Reading side-chain changes in a nanobody against a PEGA domain

The nanobody covers a patch of short strands and connecting loops on a PEGA domain protein from an unclassified Syntrophorhabdus, where acidic side chains lie beside hydrophobic ones. Every structure and outcome here is a computed prediction, with no binding measurements behind it.

Target sequence: MPLLKVIFPGKRRLLIDEVPHGYTNRKLELEAGIYVISIQGPPFDFVPVKQKITLKNPGNEDPPTKVREVVFEKKI

Starting nanobody: EVQLQASGGGFVQPGGSLRLSCAASGSIDSFYVIGWFRQAPGKEREFVSAIRIGDGPRSYYADSVKGRFTISRDNSKNTVYLQMNSLRAEDTATYYCAPEAYWARGGGLDYWGQGTQVTVSS

A model of the two together, with the target as the first chain:
């Protein structure tokens, strides 16, 4: 199964399709498919507000270990 | 705009079943995710289940209800259902349905509506 890692300064609860699941800066195993990713507030100190991504199965490629990184920036 | 109304609650014995309905006043395709939450007196509202409407179907369940509850939709009726099987006393609560905006952005509790009461008791 593909791996997702959401990058953000600090440990924050993630929203996966608006459902609280997982944390920033940690590898998260999800089924392949489309997801809307965000960070649970408050605070609402991140941009963009949401990101839609597609996770794909890594297949049989070597190395098989593609971690999809998704970056949120802290806003001032 | 489009409103969601929960219904279908009632009294049931342990081990029984109920089906809750979340009916929209218009097309549910205007929402990305519709979710069910529940709250018992003196407890915090907790996530129960959600169904993704956009980008293809996907269902989510709290660990406490996996294998017992099933969320689904009926496209012809603009309605989401929560089929609750093998009900237990700890499932007793007021059940609410809401679109993603109500929980993802820290929305006010008053916007959740009245909900529907489920009571599991012998």
């Amino acid at each position: 199964m593909p791996l997702l890692k959401v990058i953000f300064p600090g440990k924050r609860r993630l929203l996966i399709d608006e459902v609280p699941h997982g944390y920033t800066n940690r590898k998260l195993e999800l089924e392949a498919g489309i997801y809307v990713i965000s960070i649970q507030g408050p605070p609402f100190d991140f941009v963009p507000v949401k990101q839609k991504i597609t996770l794909k199965n890594p297949g049989n490629e070597d190395p098989p270990t593609k971690v999809r990184e998704v970056v949120f920036e802290k806003k001032i | 705009e489009v409103q969601l109304q929960a219904s279908g609650g009632g009294f049931v014995q342990p081990g029984g079943s109920l089906r809750l309905s979340c009916a929209a006043s218009g097309s549910i395709d205007s929402f990305y995710v519709i979710g069910w939450f529940r709250q018992a007196p003196g407890k915090e509202r907790e996530f129960v289940s959600a169904i993704r409407i956009g980008d293809g179907p996907r269902s989510y369940y709290a660990d406490s209800v996996k294998g017992r509850f099933t969320i689904s939709r009926d496209n012809s009726k603009n309605t989401v259902y929560l089929q609750m099987n093998s009900l237990r006393a700890e499932d007793t609560a007021t059940y609410y349905c809401a679109p993603e905006a109500y929980w993802a952005r820290g929305g006010g509790l008053d916007y959740w509506g009245q909900g529907t009461q489920v009571t599991v008791s012998s």

Numbering runs sequentially along each chain and follows no antibody scheme. At the start, the target's loop residues D17 and E18 meet the nanobody's CDR loops, with target strand residues V19, I34, Y35 and V36 alongside. Framework residues F47 and Y60 of the binder lie against target V19, and Y60 also hydrogen-bonds to target D17. Every replacement is in the binder, and each variant is built from and compared with the reference, the best design so far.

1. Q: R52 in CDR2 forms a salt bridge with target D17 and a hydrogen bond to the backbone of target I34. What does R52→K do? A: The ranking is essentially unchanged, and R52 stays. Lysine reproduces these interactions, while binder R58 switches its salt bridge from target D17 to E31. Either long, positive side chain seems able to serve here.

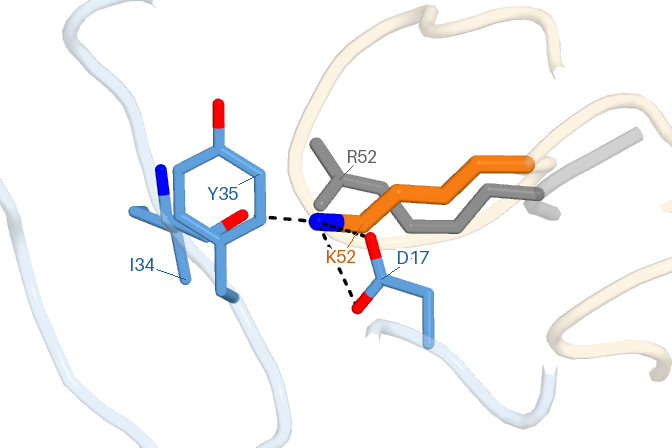
R52→K beside target D17, I34 and Y35, with the old side chain gray, the new one orange and the target's residues blue. Here and below, any dashes link polar atoms that lie close in one sampled model; only those that persist from model to model count as bonds in the text.

2. Q: D55 in CDR2 rests against target I34 and pairs with target K52. How does D55→G fare? A: It ranks lower, and the complex cannot be placed reliably. Glycine has no side chain to supply the charge or the packing, and it may also loosen the loop.

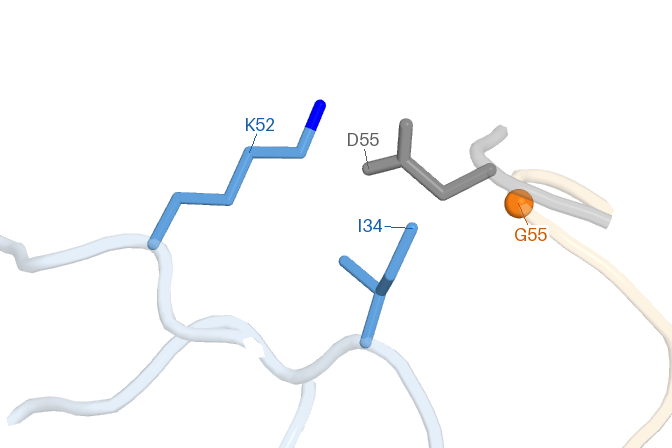
D55→G with target I34 and K52.

3. Q: R58 in CDR2 bridges to target D17 and both hydrogen-bonds to and lies against target Y35, while R105 in CDR3 only grazes target F44 and V49. What follows from R58→V + R105→M? A: The variant scores far below the reference, with no dependable binding mode. Valine lacks the reach and charge of R58, a plausible cause, though the two replacements are not separated.

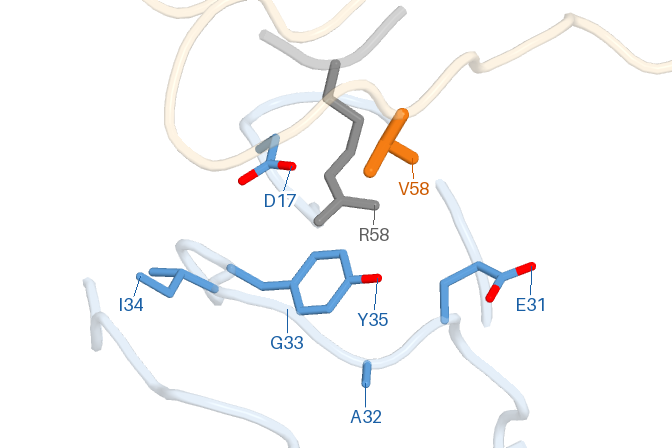
R58→V with target D17, E31, I34 and Y35.

4. Q: What about D55→H + R105→I, which changes the aspartate paired with target K52 and the arginine brushing target F44 and V49? A: This pair comes out behind in the prediction, and its placement is uncertain. Histidine cannot offer the lysine a negative charge, which would fit the glycine result, but the isoleucine may also contribute.

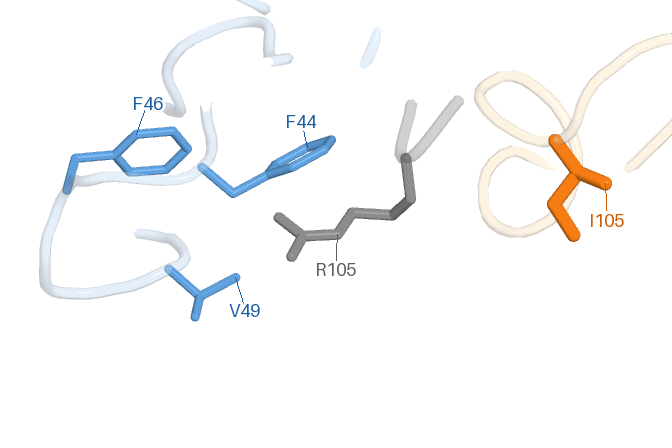
R105→I near target F44, F46 and V49, with the variant laid onto the earlier design's pose.

5. Q: R58→Y + R105→K puts a ring where R58 meets target D17 and Y35, and keeps a positive charge near target F44. How does it rank? A: Far lower, without a trustworthy model of the complex. Since the change at 105 is conservative, suspicion falls on position 58, where tyrosine cannot form a salt bridge.

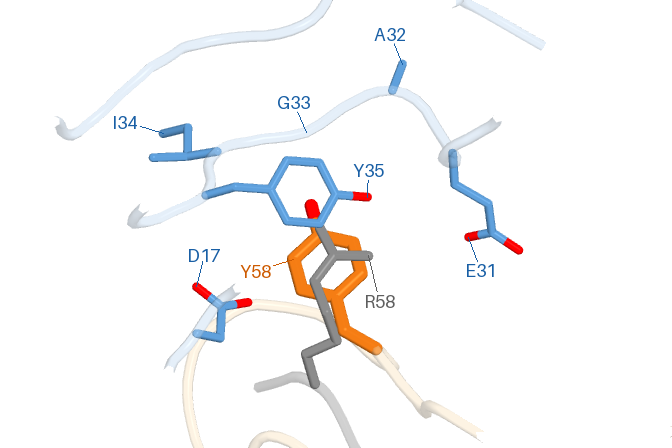
R58→Y with target D17, E31, I34 and Y35.

6. Q: V33 in CDR1 touches target D17 and E18, and A104 in CDR3 touches target E18. What is the effect of V33→P + A104→V? A: The pair is predicted to weaken binding greatly, and no clear docking arrangement emerges. Proline removes a backbone NH and constrains the chain, while valine adds bulk at a close contact. Either could be responsible.

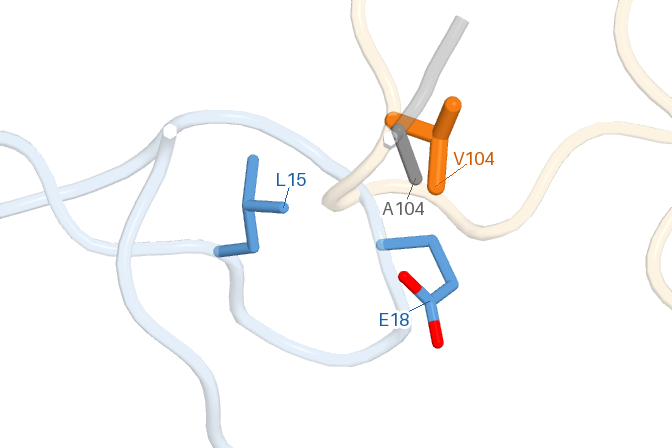
A104→V near target L15 and E18, with the variant laid onto the earlier design's pose.

7. Q: A101 in CDR3 has no stable contact with the target. Does A101→K matter? A: It ranks higher and becomes the reference. The lysine makes no lasting contact either. Binder W103 now lies against target V19 and gives up its hydrogen bond to the E18 backbone, and binder R58 loses its bridge to target D17. The contacts do not explain the gain; a change in loop shape or general attraction to the acidic patch is possible.

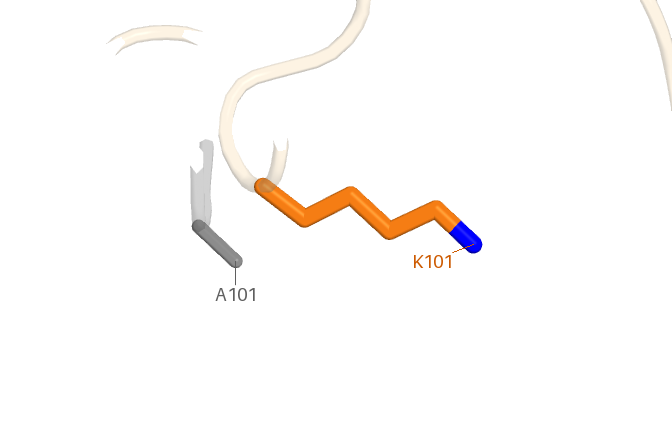
A101→K, with no target residue close enough to be drawn.

8. Q: In the new reference, Y32 in CDR1 hydrogen-bonds to target D17 and sits against D17 and V36. Binder V33 touches target D17, and G56 in CDR2 has no steady partner. What does Y32→L + V33→T + G56→S do? A: It scores about level, so nothing is carried forward. L32 keeps the packing without the hydrogen bond, T33 bonds to the target's D17 backbone, and S56 rests on target I34 and bonds to its backbone. Binder D55 loses its hold on target I34 and K52. Gains and losses may cancel.

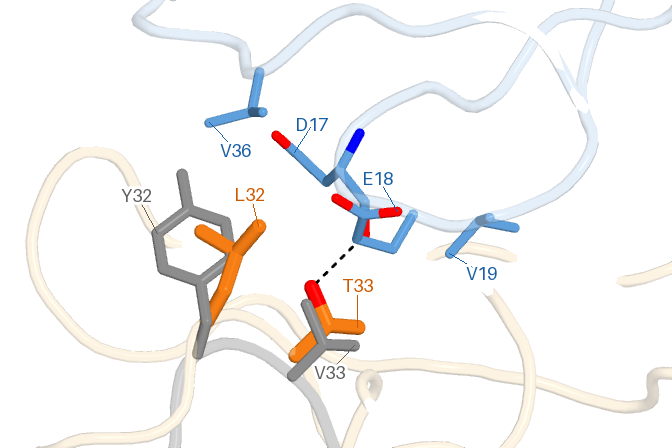
Y32→L and V33→T with target D17, E18, V19 and V36.

9. Q: In CDR2, R52 pairs with target D17, D55 with target K52, and R58 with target E31 while also holding Y35. How does R52→S + D55→E + R58→K fare? A: The variant falls far behind in the prediction and has no reliable placement. Serine removes the charge facing D17, and the other replacements keep their charges but alter their geometry. The blame cannot be apportioned.

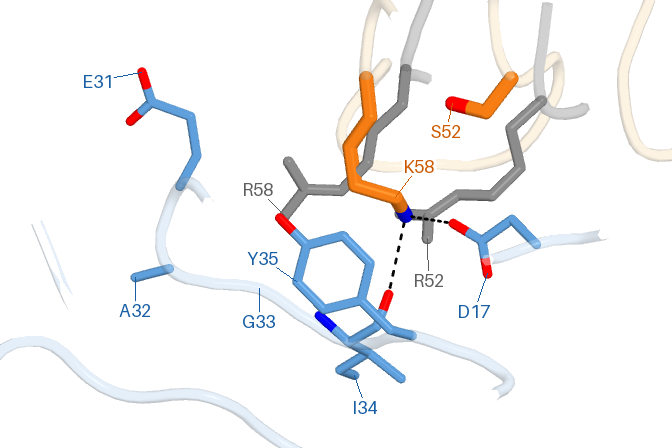
R58→K and R52→S with target D17, E31, I34 and Y35.

10. Q: What happens with R58→F alone, at the arginine that engages target E31 and Y35? A: It ranks far lower, and the binding mode becomes uncertain. This time the loss belongs to position 58. A phenyl ring could lie against a tyrosine, but it supplies neither charge nor a hydrogen-bond donor, which suggests that packing is not enough.

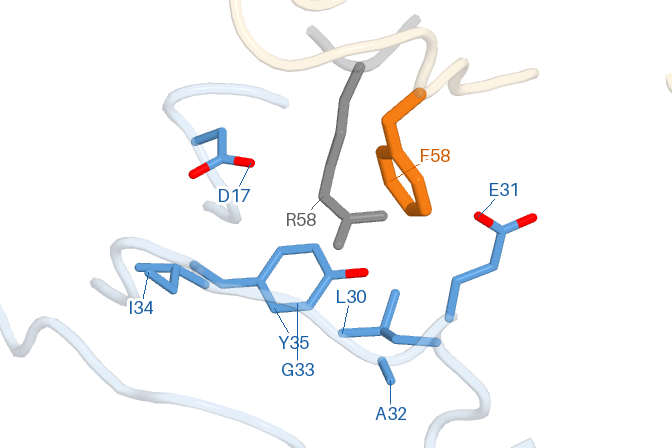
R58→F with target D17, E31, I34 and Y35.

11. Q: Y32 contacts target D17 and V36, and V33 contacts target D17. How does Y32→L + V33→T compare with the reference? A: The modelled interface deteriorates. L32 keeps the packing but drops the hydrogen bond, T33 bonds to the target's D17 backbone, and binder W103 leaves target V19. Variant 8 differed only by having S56 and held level, so the serine appears helpful in this setting.

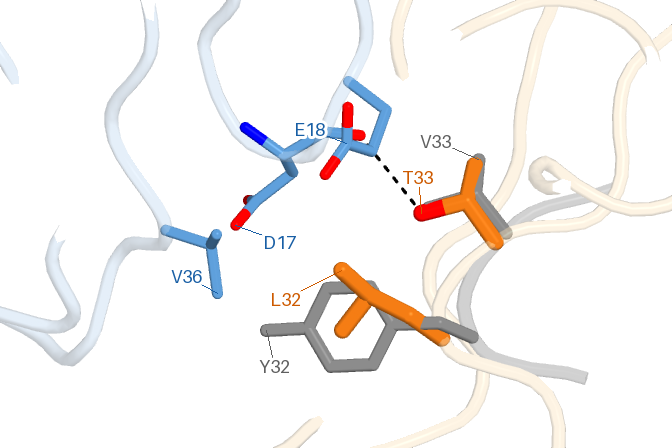
Y32→L and V33→T with target D17, E18 and V36.

12. Q: And Y32→L + G56→S, changing the tyrosine on target D17 and V36 along with the glycine that lacks a partner? A: The modelled interface improves, and both replacements join K101 in the reference. L32 lies against target D17 and V36, and S56 packs against target I34 and bonds to its backbone. Binder R58 regains its bridge to target D17 and trades its Y35 hydrogen bond for one to the I34 backbone, which binder R52 releases. A closer fit along this strand may explain the gain. Comparison with variant 8 suggests that T33 is a cost in this background.

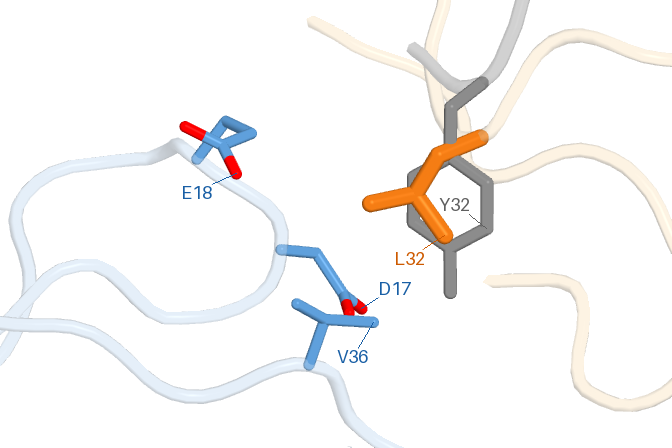
Y32→L with target D17, E18 and V36.

13. Q: G54 in CDR2 makes no lasting contact, and E100 in CDR3 lies against target E18. What does G54→Q + E100→M bring? A: It scores below the reference. Q54 finds no steady partner, and M100 reaches target E18 and V19. Removing an acid beside an acid looks sensible, but binder S56 loses its contacts with target I34, which may outweigh any benefit.

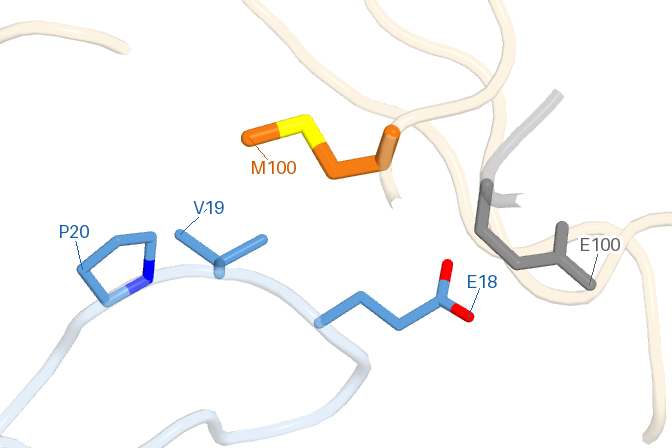
E100→M with target E18, V19 and P20.

14. Q: How does E100→M perform alone, replacing the glutamate next to target E18? A: It is predicted to weaken binding sharply. Methionine again covers target E18 and V19, and binder S56 again leaves target I34. M100 is therefore unfavorable by itself in this reference, and Q54 apparently softened the loss. The contacts do not account for that difference.

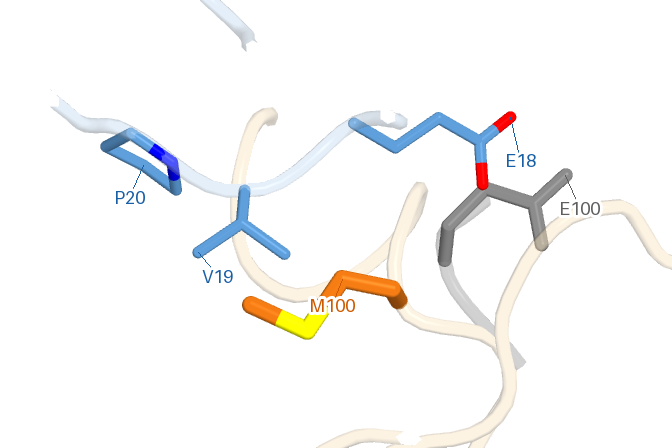
E100→M with target E18, V19 and P20, with the old binder laid onto the new pose.

15. Q: V33 touches target D17 and E18, E100 touches target E18, and R105 now has no stable contact. What comes of V33→T + E100→M + R105→N? A: The variant comes out ahead in the prediction, and all three replacements are kept. T33 hydrogen-bonds to the target's D17 backbone and, through its own backbone, to E18. M100 covers target E18 and V19, while N105 bonds to the backbone of target G41 and rests against G41 and F44. Binder S56 still leaves target I34, so its loss does not settle the outcome. The new anchors may support a fit in which methionine is useful, but no single replacement can take the credit.

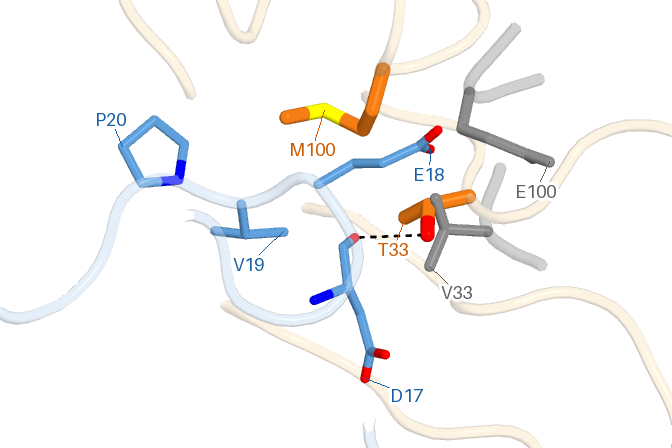
V33→T and E100→M with target D17, E18, V19 and P20.

16. Q: In this reference, R58 bridges to target E31 and hydrogen-bonds to and packs against target Y35. What does R58→S do? A: It ranks far lower. Serine only skims target D17, and the contacts with E31 and Y35 are gone. A short, neutral side chain seems unable to span the gap, even though it is polar.

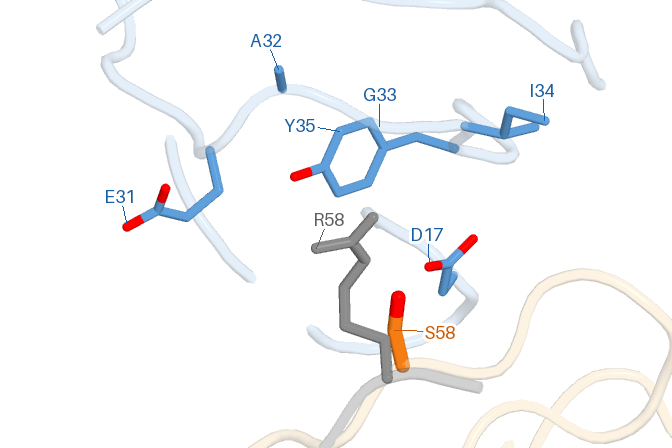
R58→S with target D17, E31, I34 and Y35.

17. Q: L32 contacts target D17, E18 and V36, and M100 contacts target E18 and V19. A104 touches target L15 and hydrogen-bonds through its backbone to target Q40. How does L32→R + M100→Y + A104→S score? A: Far below the reference, with no credible placement. Three nonpolar side chains become larger or more polar at once, so crowding or poorer hydrophobic packing could be at work.

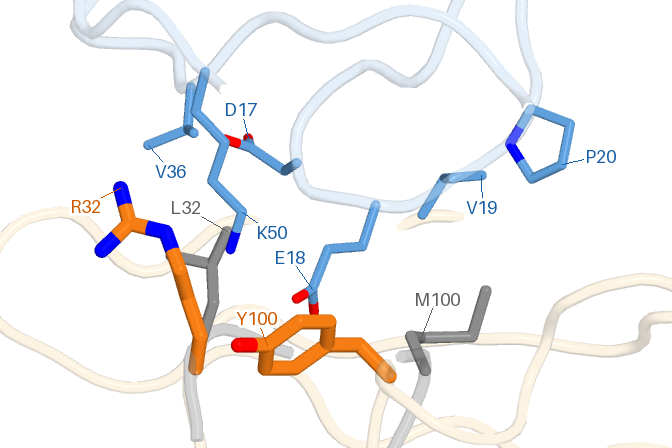
L32→R and M100→Y near target D17, E18, V19, V36 and K50, with the variant laid onto the earlier design's pose.

18. Q: What is the effect of L32→R alone, at the leucine lying against target D17, E18 and V36? A: The modelled interface deteriorates badly. R32 keeps contact with target E18 and V36 but leaves D17 and approaches the positive charge of target K50. Binder N105 also loses its packing against target G41. Repulsion from the lysine is a likely cause, and this replacement could account for much of the loss in variant 17.

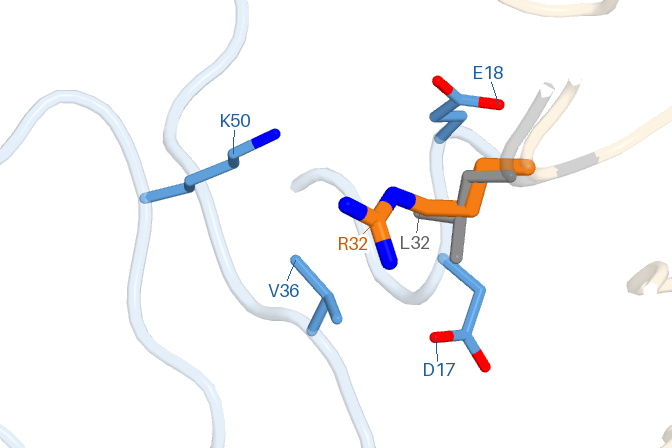
L32→R with target D17, E18, V36 and K50.

The best design overall is variant 15, carrying Y32→L + V33→T + G56→S + E100→M + A101→K + R105→N. It ranks far above the starting nanobody, and its predicted interface is moderately confident.

Final nanobody: EVQLQASGGGFVQPGGSLRLSCAASGSIDSFLTIGWFRQAPGKEREFVSAIRIGDSPRSYYADSVKGRFTISRDNSKNTVYLQMNSLRAEDTATYYCAPMKYWANGGGLDYWGQGTQVTVSS

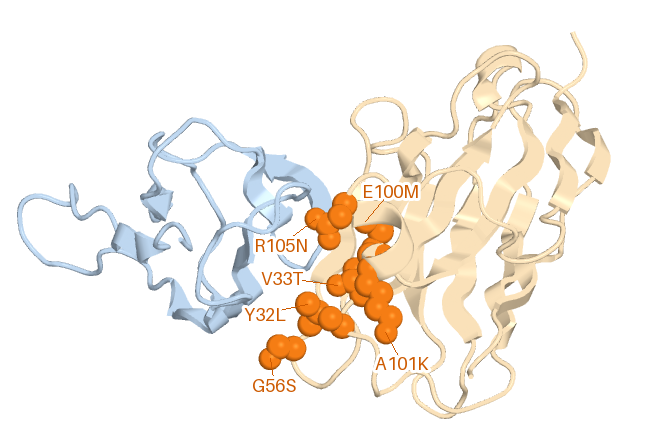
The whole final complex, with the target pale blue, the binder pale orange and the side chains that differ from the start as orange spheres.

The predictions favor a binder that surrounds target D17 and grips the neighboring strands. Arginine at binder position 58, reaching target E31 and Y35, is the clearest requirement, since every variant that replaces it ranks far lower. Position 52 suits a long positive side chain facing target D17, either arginine or lysine. Framework Y60 and F47 cover target V19, with Y60 also bonding to D17, although neither is varied.

Leucine suits binder position 32 against target V36. T33, M100 and N105 are favored as a set, combining hydrogen bonds to the target backbone with packing on V19 and F44, while the small A104 fits beside target L15. K101, S56 and D55 are worth keeping on the evidence of the comparisons, though none makes a steady contact in the final model.

The predictions argue against removing R58, placing arginine at 32 near target K50, putting glycine at 55, pairing P33 with V104, or introducing M100 on its own.